The target is bacterial 4-hydroxy-tetrahydrodipicolinate synthase, possibly a single domain of it.

Target sequence: MNTQVFYGVMPALMTPCTADRTPDFDALVKKGHEMIEAGMSAVVYCGSMGDWPLLSDAERMEGTERLVNAGIPVVVGTGAINTKSAVAIAAHTEKVGAAGLMVIPRVLSRGSVIAAQRHHFKAILEAAPSLPAIIYNSPVYGFATRADLFFSLRAEHPNLVGFKEFGGGADLRYAAENITSQDNDVLLMVGVV

Starting binder sequence: SNEEIVSKLLFAIEEFLKDNPDSKGKVGIEVAIDLKTGRRAVIVGPGGTIEEVVDELREILDELLDSDKLTDEQKDAASRALNPIIEALSQ

Co-folded model of the target and the binder:
Amino acid sequence: MNTQVFYGVMPALMTPCTADRTPDFDALVKKGHEMIEAGMSAVVYCGSMGDWPLLSDAERMEGTERLVNAGIPVVVGTGAINTKSAVAIAAHTEKVGAAGLMVIPRVLSRGSVIAAQRHHFKAILEAAPSLPAIIYNSPVYGFATRADLFFSLRAEHPNLVGFKEFGGGADLRYAAENITSQDNDVLLMVGVV
Amino acid sequence: SNEEIVSKLLFAIEEFLKDNPDSKGKVGIEVAIDLKTGRRAVIVGPGGTIEEVVDELREILDELLDSDKLTDEQKDAASRALNPIIEALSQ
């Protein structure tokens, strides 16, 4: 699985809007070109909860497709309010030739039921088996992916190549000790603030 | 190289703040650490103040270095990945 896109600096791109609050995909592509010309390895699109909830699924897919068709390497967030939408975004991301995925747990769920989250992650990873994917963990998701779940998914889905922890030092230490030290080919990603 | 990553990081932060004036000087940093090699990936996006980012990166490195389950080689890799970023942002 090719993980080289993850090495380097990747700005997260927000979708610019016109005065009437319509997405401006020409401006998005222009910024993406500027970043790659400045030496960035890729851009991240729709990876943030302050970003993807502002767009329809169709708008997210158009932005992704426009970036990819312009030759810009893009890592795409699959956050969504349900598994069906996350799967559709992941499948489209692979279809158009993006560079990788960022996968979050099912959000807006009142349960931390591991079986439901496993189904959610499995469905996304299966929808884009050729794309390197990183599972994101954060207190704001209401579910914590632990080592047993991570490795049960990685055993079946070799495109699961990394784990990102946003929960602070103790949670990152857990991930380093229990996930990445157990499999040195897994990328450990640290999110701060 | 460390100088190349730091230069690109500082450029990406400046561009993010220019493009997102509503962030009010706040920026988030995500760092991937390859514990085998000390290579890193860095994502720049929404977040907190630079001071908060630096404080959290230091706390994270301290937690990793305090582990009795990581090898010395893994701890050295974590230091090599994080220290150049911490130093650059602390100035």

All structures and effects on binding described here are a prediction model's estimates, presumably reasonable but not measured.

The first design changes the binder's Phe11 to Met and Val31 to Tyr, and it ranks worse than the starting sequence. In the first helix, Met11 still rests against the target's Ala38 and Met40 but loses Met35. In the first strand, Tyr31 keeps the backbone hydrogen bond to target Val190 and adds packing there, while the binder's Glu30 loses its hydrogen bond to target Tyr136. Either edit could be responsible. The start remains the parent sequence, the one that receives each new edit until a design outranks it.

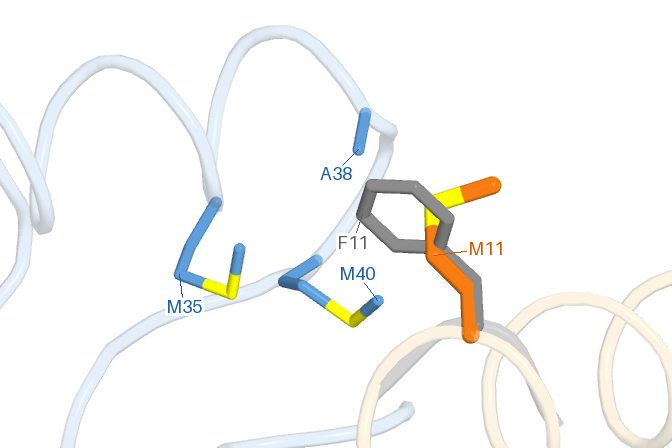
Phe11 to Met, with the old side chain in gray, the new one in orange and the target's Met35, Ala38 and Met40 in blue. Dashes in these pictures mark polar contacts in a single prediction; some don't hold up in repeat predictions, and the text doesn't count them.

Changing Glu63 to Gln in the binder's second helix is predicted to be harmless. Glutamine lies against the target's Gly169 and Arg173 as glutamate does, but without a charge it cannot form the salt bridge to Arg173. That bridge appears to contribute little. With no gain, the edit is not kept.

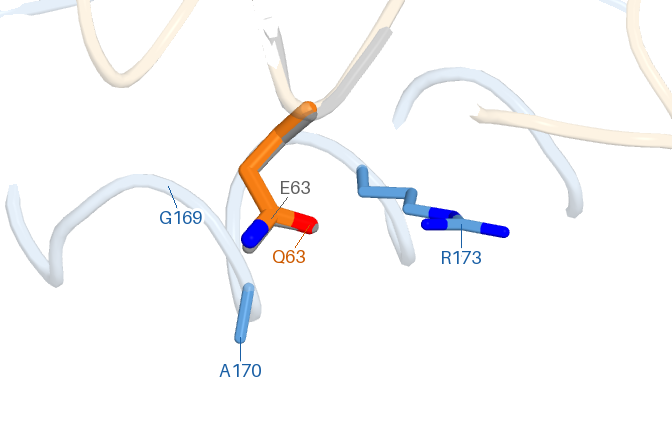
Glu63 to Gln beside the target's Gly169, Ala170 and Arg173.

Asp66 to Tyr, further along the same helix, leaves the ranking about where it is. Asp66 also forms a salt bridge with target Arg173, whereas the tyrosine finds no lasting contact. This charge pair seems dispensable too, at least with the binder's Glu63 present, and the parent sequence stays as it is.

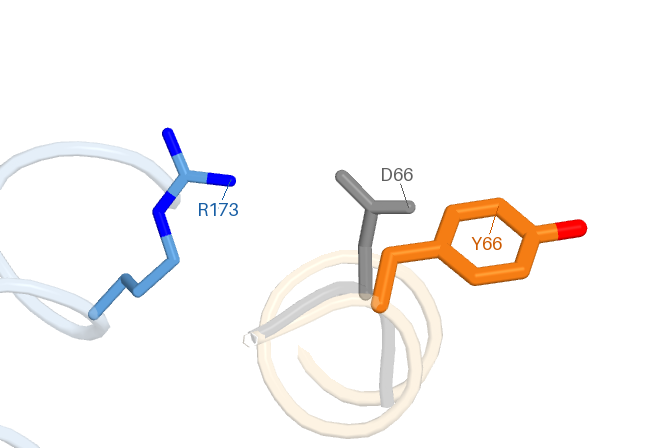
Asp66 to Tyr, shown with the target's Arg173.

The predicted effect of Glu59 to Leu, also in the second helix, is neutral. Neither side chain engages the target consistently. The binder's nearby Glu56 loses a hydrogen bond to the backbone of target Val193, apparently at little cost. The parent sequence keeps Glu59.

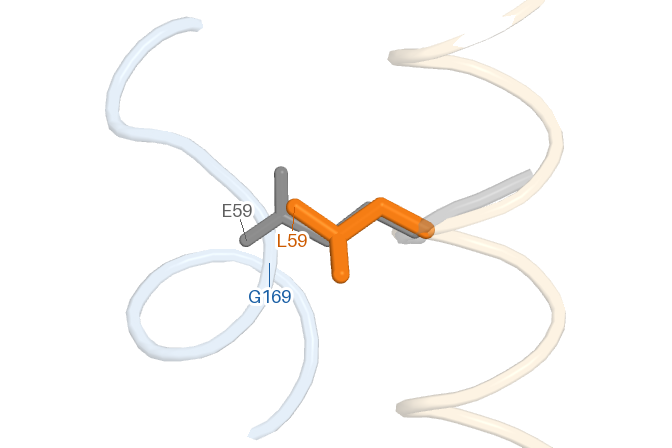
Glu59 to Leu, shown with the target's Gly169.

A design combining Ala12 to Gln in the first helix with Ala32 to Gln in the first strand ranks lower. Both glutamines reach more of the target: position 12 adds Val9 and Pro11 to its contact with Met40, and position 32 adds Tyr7 and Leu187 to Met189. Hydrogen bonds shift elsewhere, as the binder's Glu30 trades target Tyr136 for Ser48 and its Arg39 lets go of target Gln4. Long polar side chains may fit these largely hydrophobic sites poorly, though the two effects cannot be separated. Both edits are dropped.

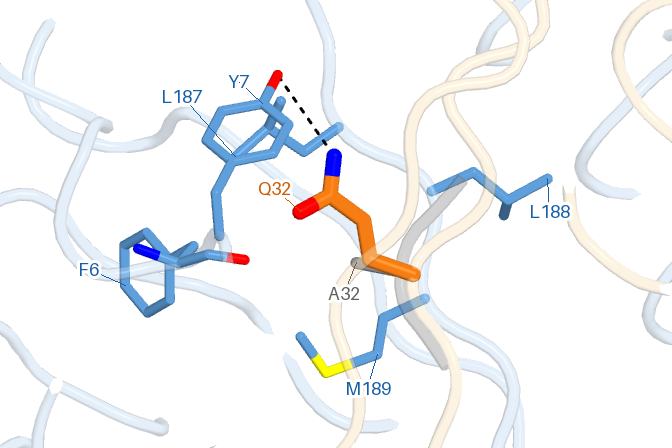
Ala32 to Gln among the target's Phe6, Tyr7, Leu187, Leu188 and Met189.

Ser67 to Asn, in the loop after the second helix, is a predicted gain. Serine both touches and hydrogen bonds to target Glu177. Asparagine stays in contact without the hydrogen bond, and the binder's Leu70 also loses its contact with Glu177. These changes do not explain the improvement. Asn67 becomes part of the parent sequence.

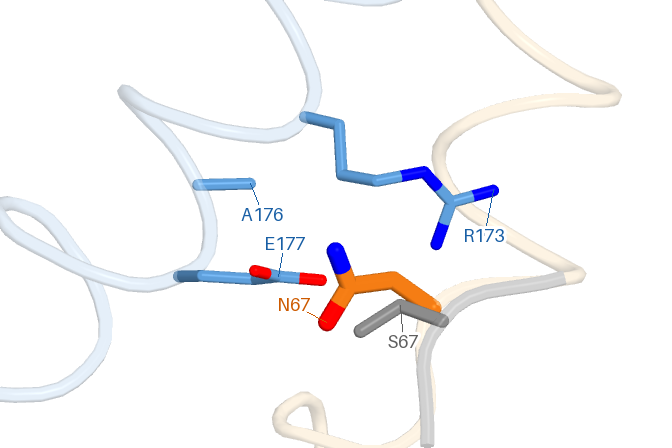
Ser67 to Asn near the target's Arg173, Ala176 and Glu177.

In the first strand, Gly28 to Asp is predicted to be harmful. Glycine only grazes the target's Met49 and Val192. Aspartate makes fuller contact with Val192, but the binder's neighboring Ile29 loses its backbone hydrogen bond to that residue. A side chain here may push the paired strands apart, and the glycine stays.

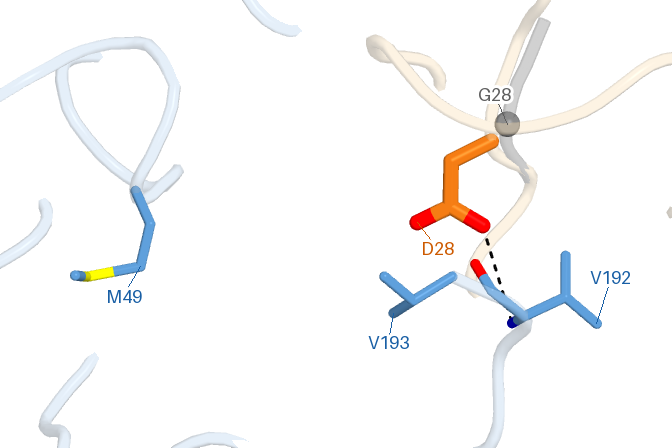
Gly28 to Asp with the target's Met49, Val192 and Val193.

With Glu56 to Phe in the second helix, the design ranks level with the parent sequence. Glutamate touches target Val192 and hydrogen bonds to the backbone of Val193, while the ring spreads over Gly168, Gly191, Val192 and Val193. The extra packing may be offset by the missing hydrogen bond and by lost contacts elsewhere, including binder Glu30 with target Met49. The edit is not carried forward.

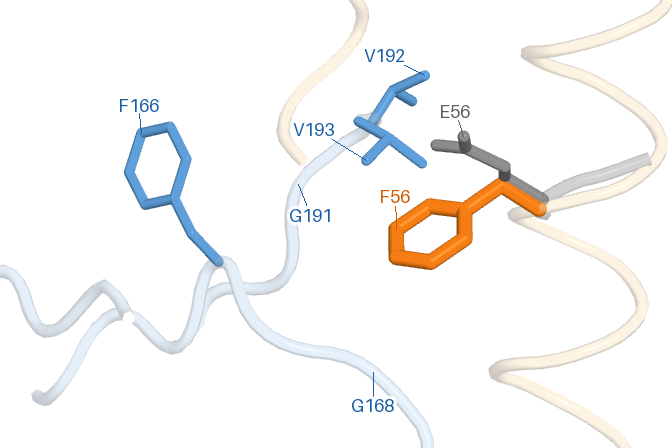
Glu56 to Phe beside the target's Phe166, Gly168, Gly191, Val192 and Val193.

Gly45 to Trp, at the end of the second strand, brings a large predicted loss. Glycine sits at the edge of contact with the target's Ala12 and Met49. Tryptophan lies against Met49, but the binder's Glu30 and Pro46 both lose touch with that methionine. The likely reading is that the site has no room for a large ring, which displaces its neighbors. Gly45 is retained.

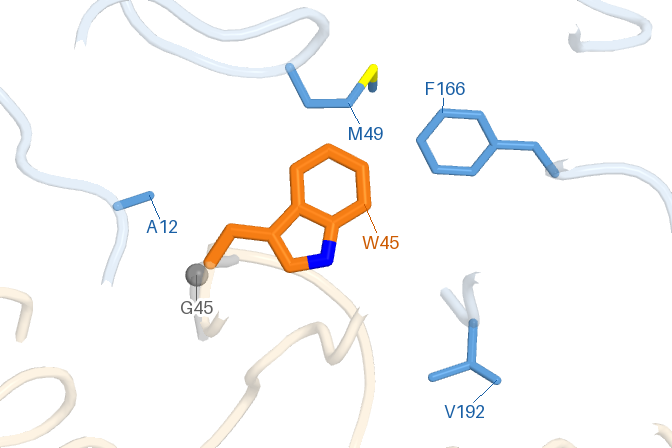
Gly45 to Trp among the target's Ala12, Met49, Phe166 and Val192.

Pairing Gly47 to Tyr, in the loop after the second strand, with Gln74 to Phe, in the third helix, has a negative predicted effect. Tyr47 turns a marginal contact with target Val193 into packing. Phe74 gives up the glutamine's hydrogen bond to target Asn184 and settles against Ala176. The cost could come from that lost polar bond or from restricting a flexible loop glycine, and neither edit is adopted.

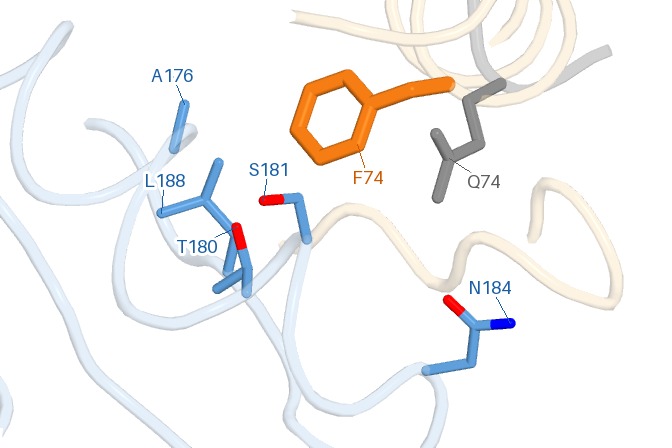
Gln74 to Phe with the target's Ala176, Thr180, Ser181, Asn184 and Leu188.

Ala32 to Lys, made alone, ranks worse than the parent sequence. The alanine nestles against the target's Leu187 and Met189, and lysine keeps Met189 but exchanges Leu187 for Phe6. Together with the earlier glutamine design, this suggests that the hydrophobic site prefers a small nonpolar residue to a long polar or charged one. Alanine stays.

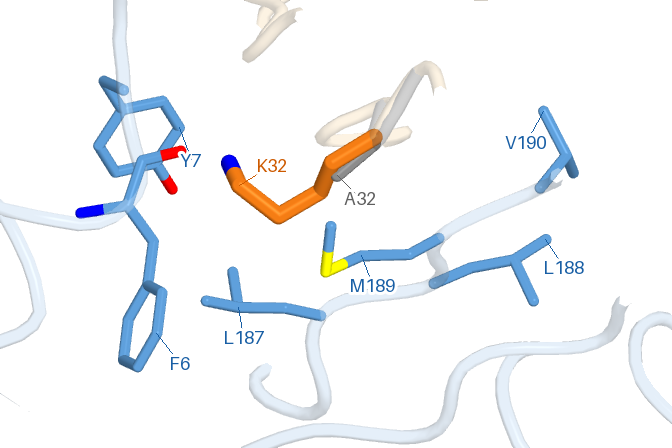
Ala32 to Lys among the target's Phe6, Tyr7 and Leu187 through Val190.

Changing Gly28 to Tyr ranks far lower. Where glycine hardly meets the target, the ring touches Phe166, Gly191, Val192 and Val193, while the binder's Glu30 loses its packing against target Met49 and Phe166. Both aspartate and tyrosine add contact at this position while disturbing a neighbor, which points to a need for glycine's small size or backbone freedom. The edit is discarded.

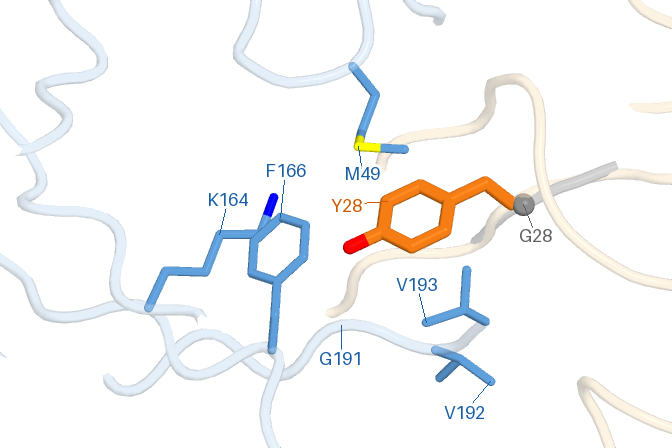
Gly28 to Tyr with the target's Met49, Lys164, Phe166 and Gly191 through Val193.

Asp34 to Val in the first strand, together with Leu64 to Trp in the second helix, is predicted to be very harmful. In the parent sequence, Asp34 touches and hydrogen bonds to target Tyr7, and Leu64 just brushes target Ala176. The edited binder cannot be placed reliably on the target, so there are no new contacts to interpret and no way to assign the loss to one edit. Neither is kept.

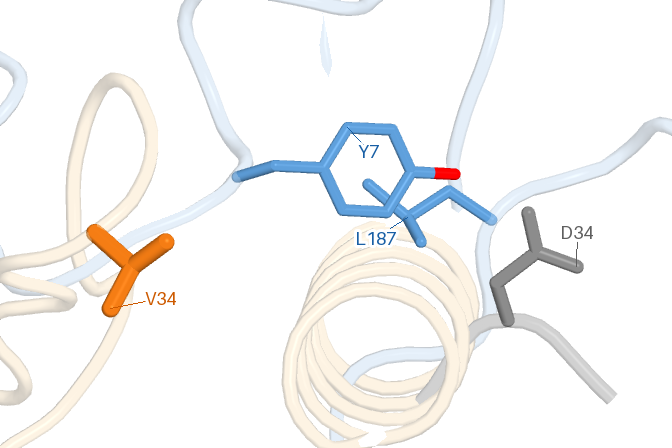
Asp34 to Val, with the variant overlaid on the parent sequence's pose, beside the target's Tyr7 and Leu187.

Glu63 to Trp is a predicted loss. In the current parent sequence, this glutamate lies against the target's Leu172 and Arg173 and forms a salt bridge with the arginine. Tryptophan touches Gly169 and Arg173 and has no bridge. Since glutamine gives up the same bridge harmlessly, bulk is the likelier cause, perhaps through a shift that also separates binder Pro46 from target Met14 and Met49. Glu63 remains.

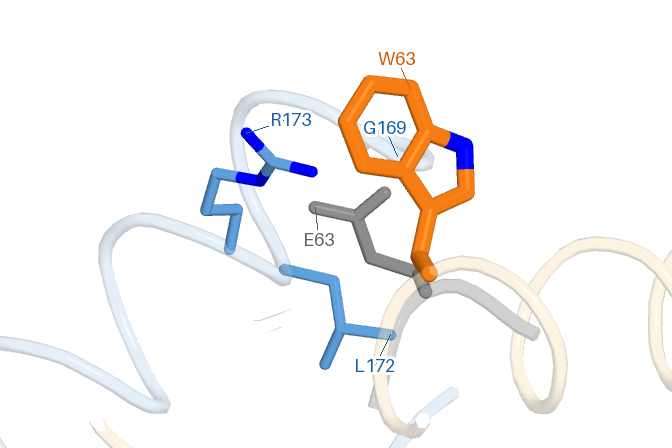
Glu63 to Trp beside the target's Gly169, Leu172 and Arg173.

A design with Val31 to Tyr in the first strand and Arg40 to Tyr in the second ranks much worse. Both positions keep their backbone hydrogen bonds, to target Val190 and Gly8 respectively, and Tyr31 adds packing against Val190. Elsewhere, binder Phe11 loses target Met35 and binder Val42 loses target Val9. Both designs containing Tyr31 fall in rank, which casts suspicion on it, but each includes another edit. The parent sequence is unchanged.

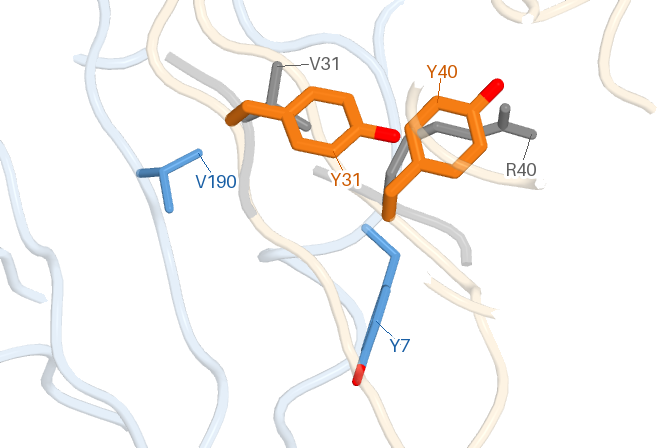
Val31 to Tyr and Arg40 to Tyr, shown with the target's Tyr7 and Val190.

Gly48 to Ile, in the loop after the second strand, is predicted to be helpful. Glycine scarcely reaches target Val193, whereas isoleucine rests on both Val192 and Val193. A branched hydrophobic side chain suits these valines and plausibly fills unused space. Packing also appears between binder Ala41 and target Tyr7, and between binder Leu64 and target Leu188, although binder Arg39 loses its hydrogen bond to target Gln4. Ile48 joins Asn67 in the parent sequence.

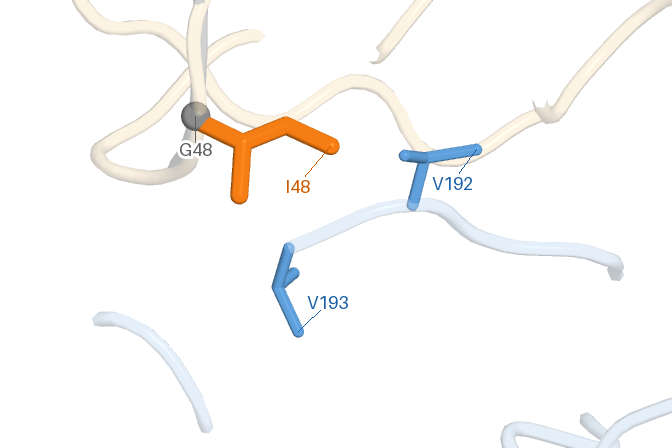
Gly48 to Ile beside the target's Val192 and Val193.

Lys8 to Asn in the first helix, combined with Asp34 to Asn in the first strand, ranks higher. Asn8 preserves the lysine's contacts with the target's Val9, Gly39 and Met40, including the hydrogen bond to the Gly39 backbone. Asn34 releases target Tyr7 and stays against Leu187. Meanwhile, binder Glu30 gains a hydrogen bond to target Ser48, and binder Leu35 and Ile43 reach target Leu188 and Met49 respectively. The gain may reflect this closer fit, though neither edit can be credited alone. Both enter the parent sequence.

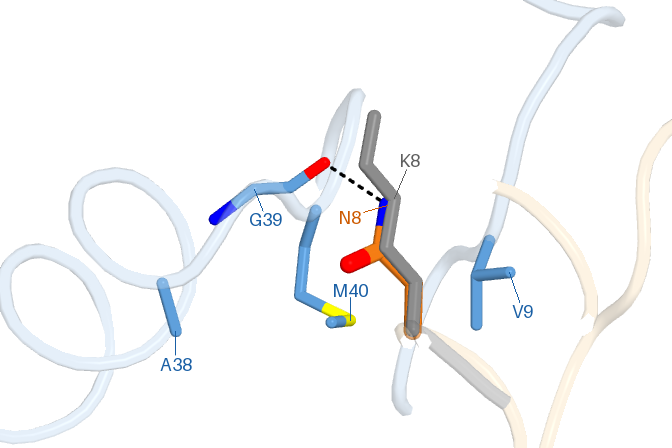
Lys8 to Asn with the target's Val9, Ala38, Gly39 and Met40.

For Lys69 to Arg, in the loop after the second helix, with Leu82 to Phe in the third helix, the predicted effect is negative. Arg69 touches target Glu177 just as lysine does, and Phe82 reaches target Val190 where leucine has no stable contact. However, the newly gained contacts of the binder's Glu30, Leu35 and Ile43 disappear. One or both edits may undo the closer fit, and the pair is dropped.

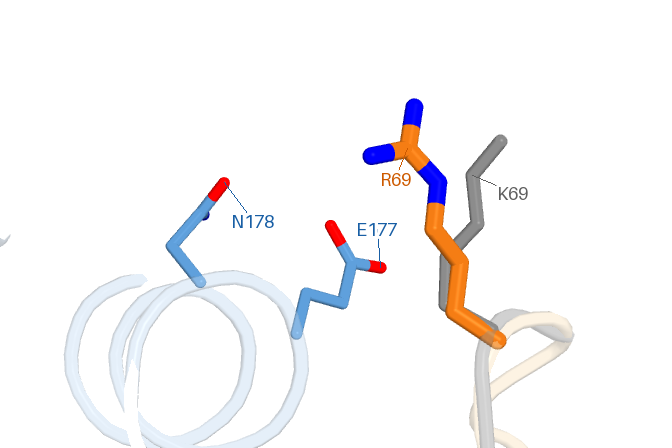
Lys69 to Arg near the target's Glu177 and Asn178.

The best design overall carries Lys8 to Asn, Asp34 to Asn, Gly48 to Ile and Ser67 to Asn. It ranks far better than the start, and its interface is predicted with confidence.

Final binder sequence: SNEEIVSNLLFAIEEFLKDNPDSKGKVGIEVAINLKTGRRAVIVGPGITIEEVVDELREILDELLDNDKLTDEQKDAASRALNPIIEALSQ

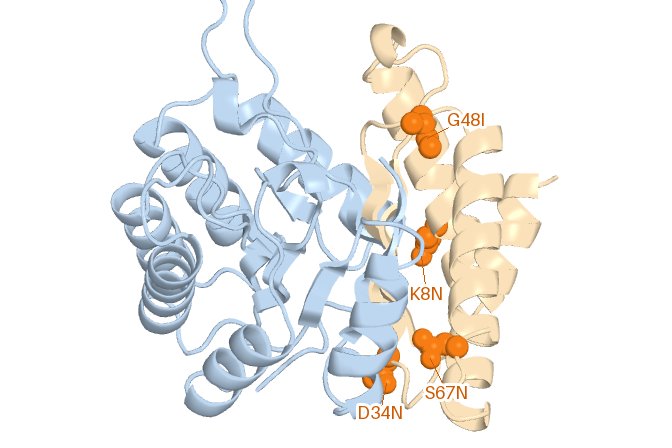
The whole final complex, with the target in pale blue, the binder in pale orange and the side chains that differ from the start as orange spheres.

Against this target, the predictions favor a binder anchored by backbone pairing. Binder residues 29, 31 and 33 hydrogen bond to the target's Val192, Val190 and Leu188, while residues 40, 42 and 44 pair with its Gly8, Met10 and Ala12. Hydrophobic binder side chains surround these strands: Phe11 against target Met35, Ile43 against Met10 and Met102, Ile60 and Leu64 against Leu172, and the added Ile48 against Val192 and Val193.

The favored design also retains polar links from binder Glu30 to target Ser48, Tyr136 and Lys164, from Glu15 and Asp19 to target Lys31, and from Gln74 to target Asn184, though none is tested alone. Asparagine is favored at binder position 67, and at 8 and 34 as a pair. Either salt bridge to target Arg173 appears individually expendable.

The predictions favor keeping the binder's tight positions small, with glycine at 28 and 45 and alanine at 32. They disfavor tryptophan at 63 and, less certainly, tyrosine at 31. No design that introduces an aromatic ring ranks higher, even when the ring touches more of the target, so added bulk seems useful only where the paired strands and their neighbors have room for it.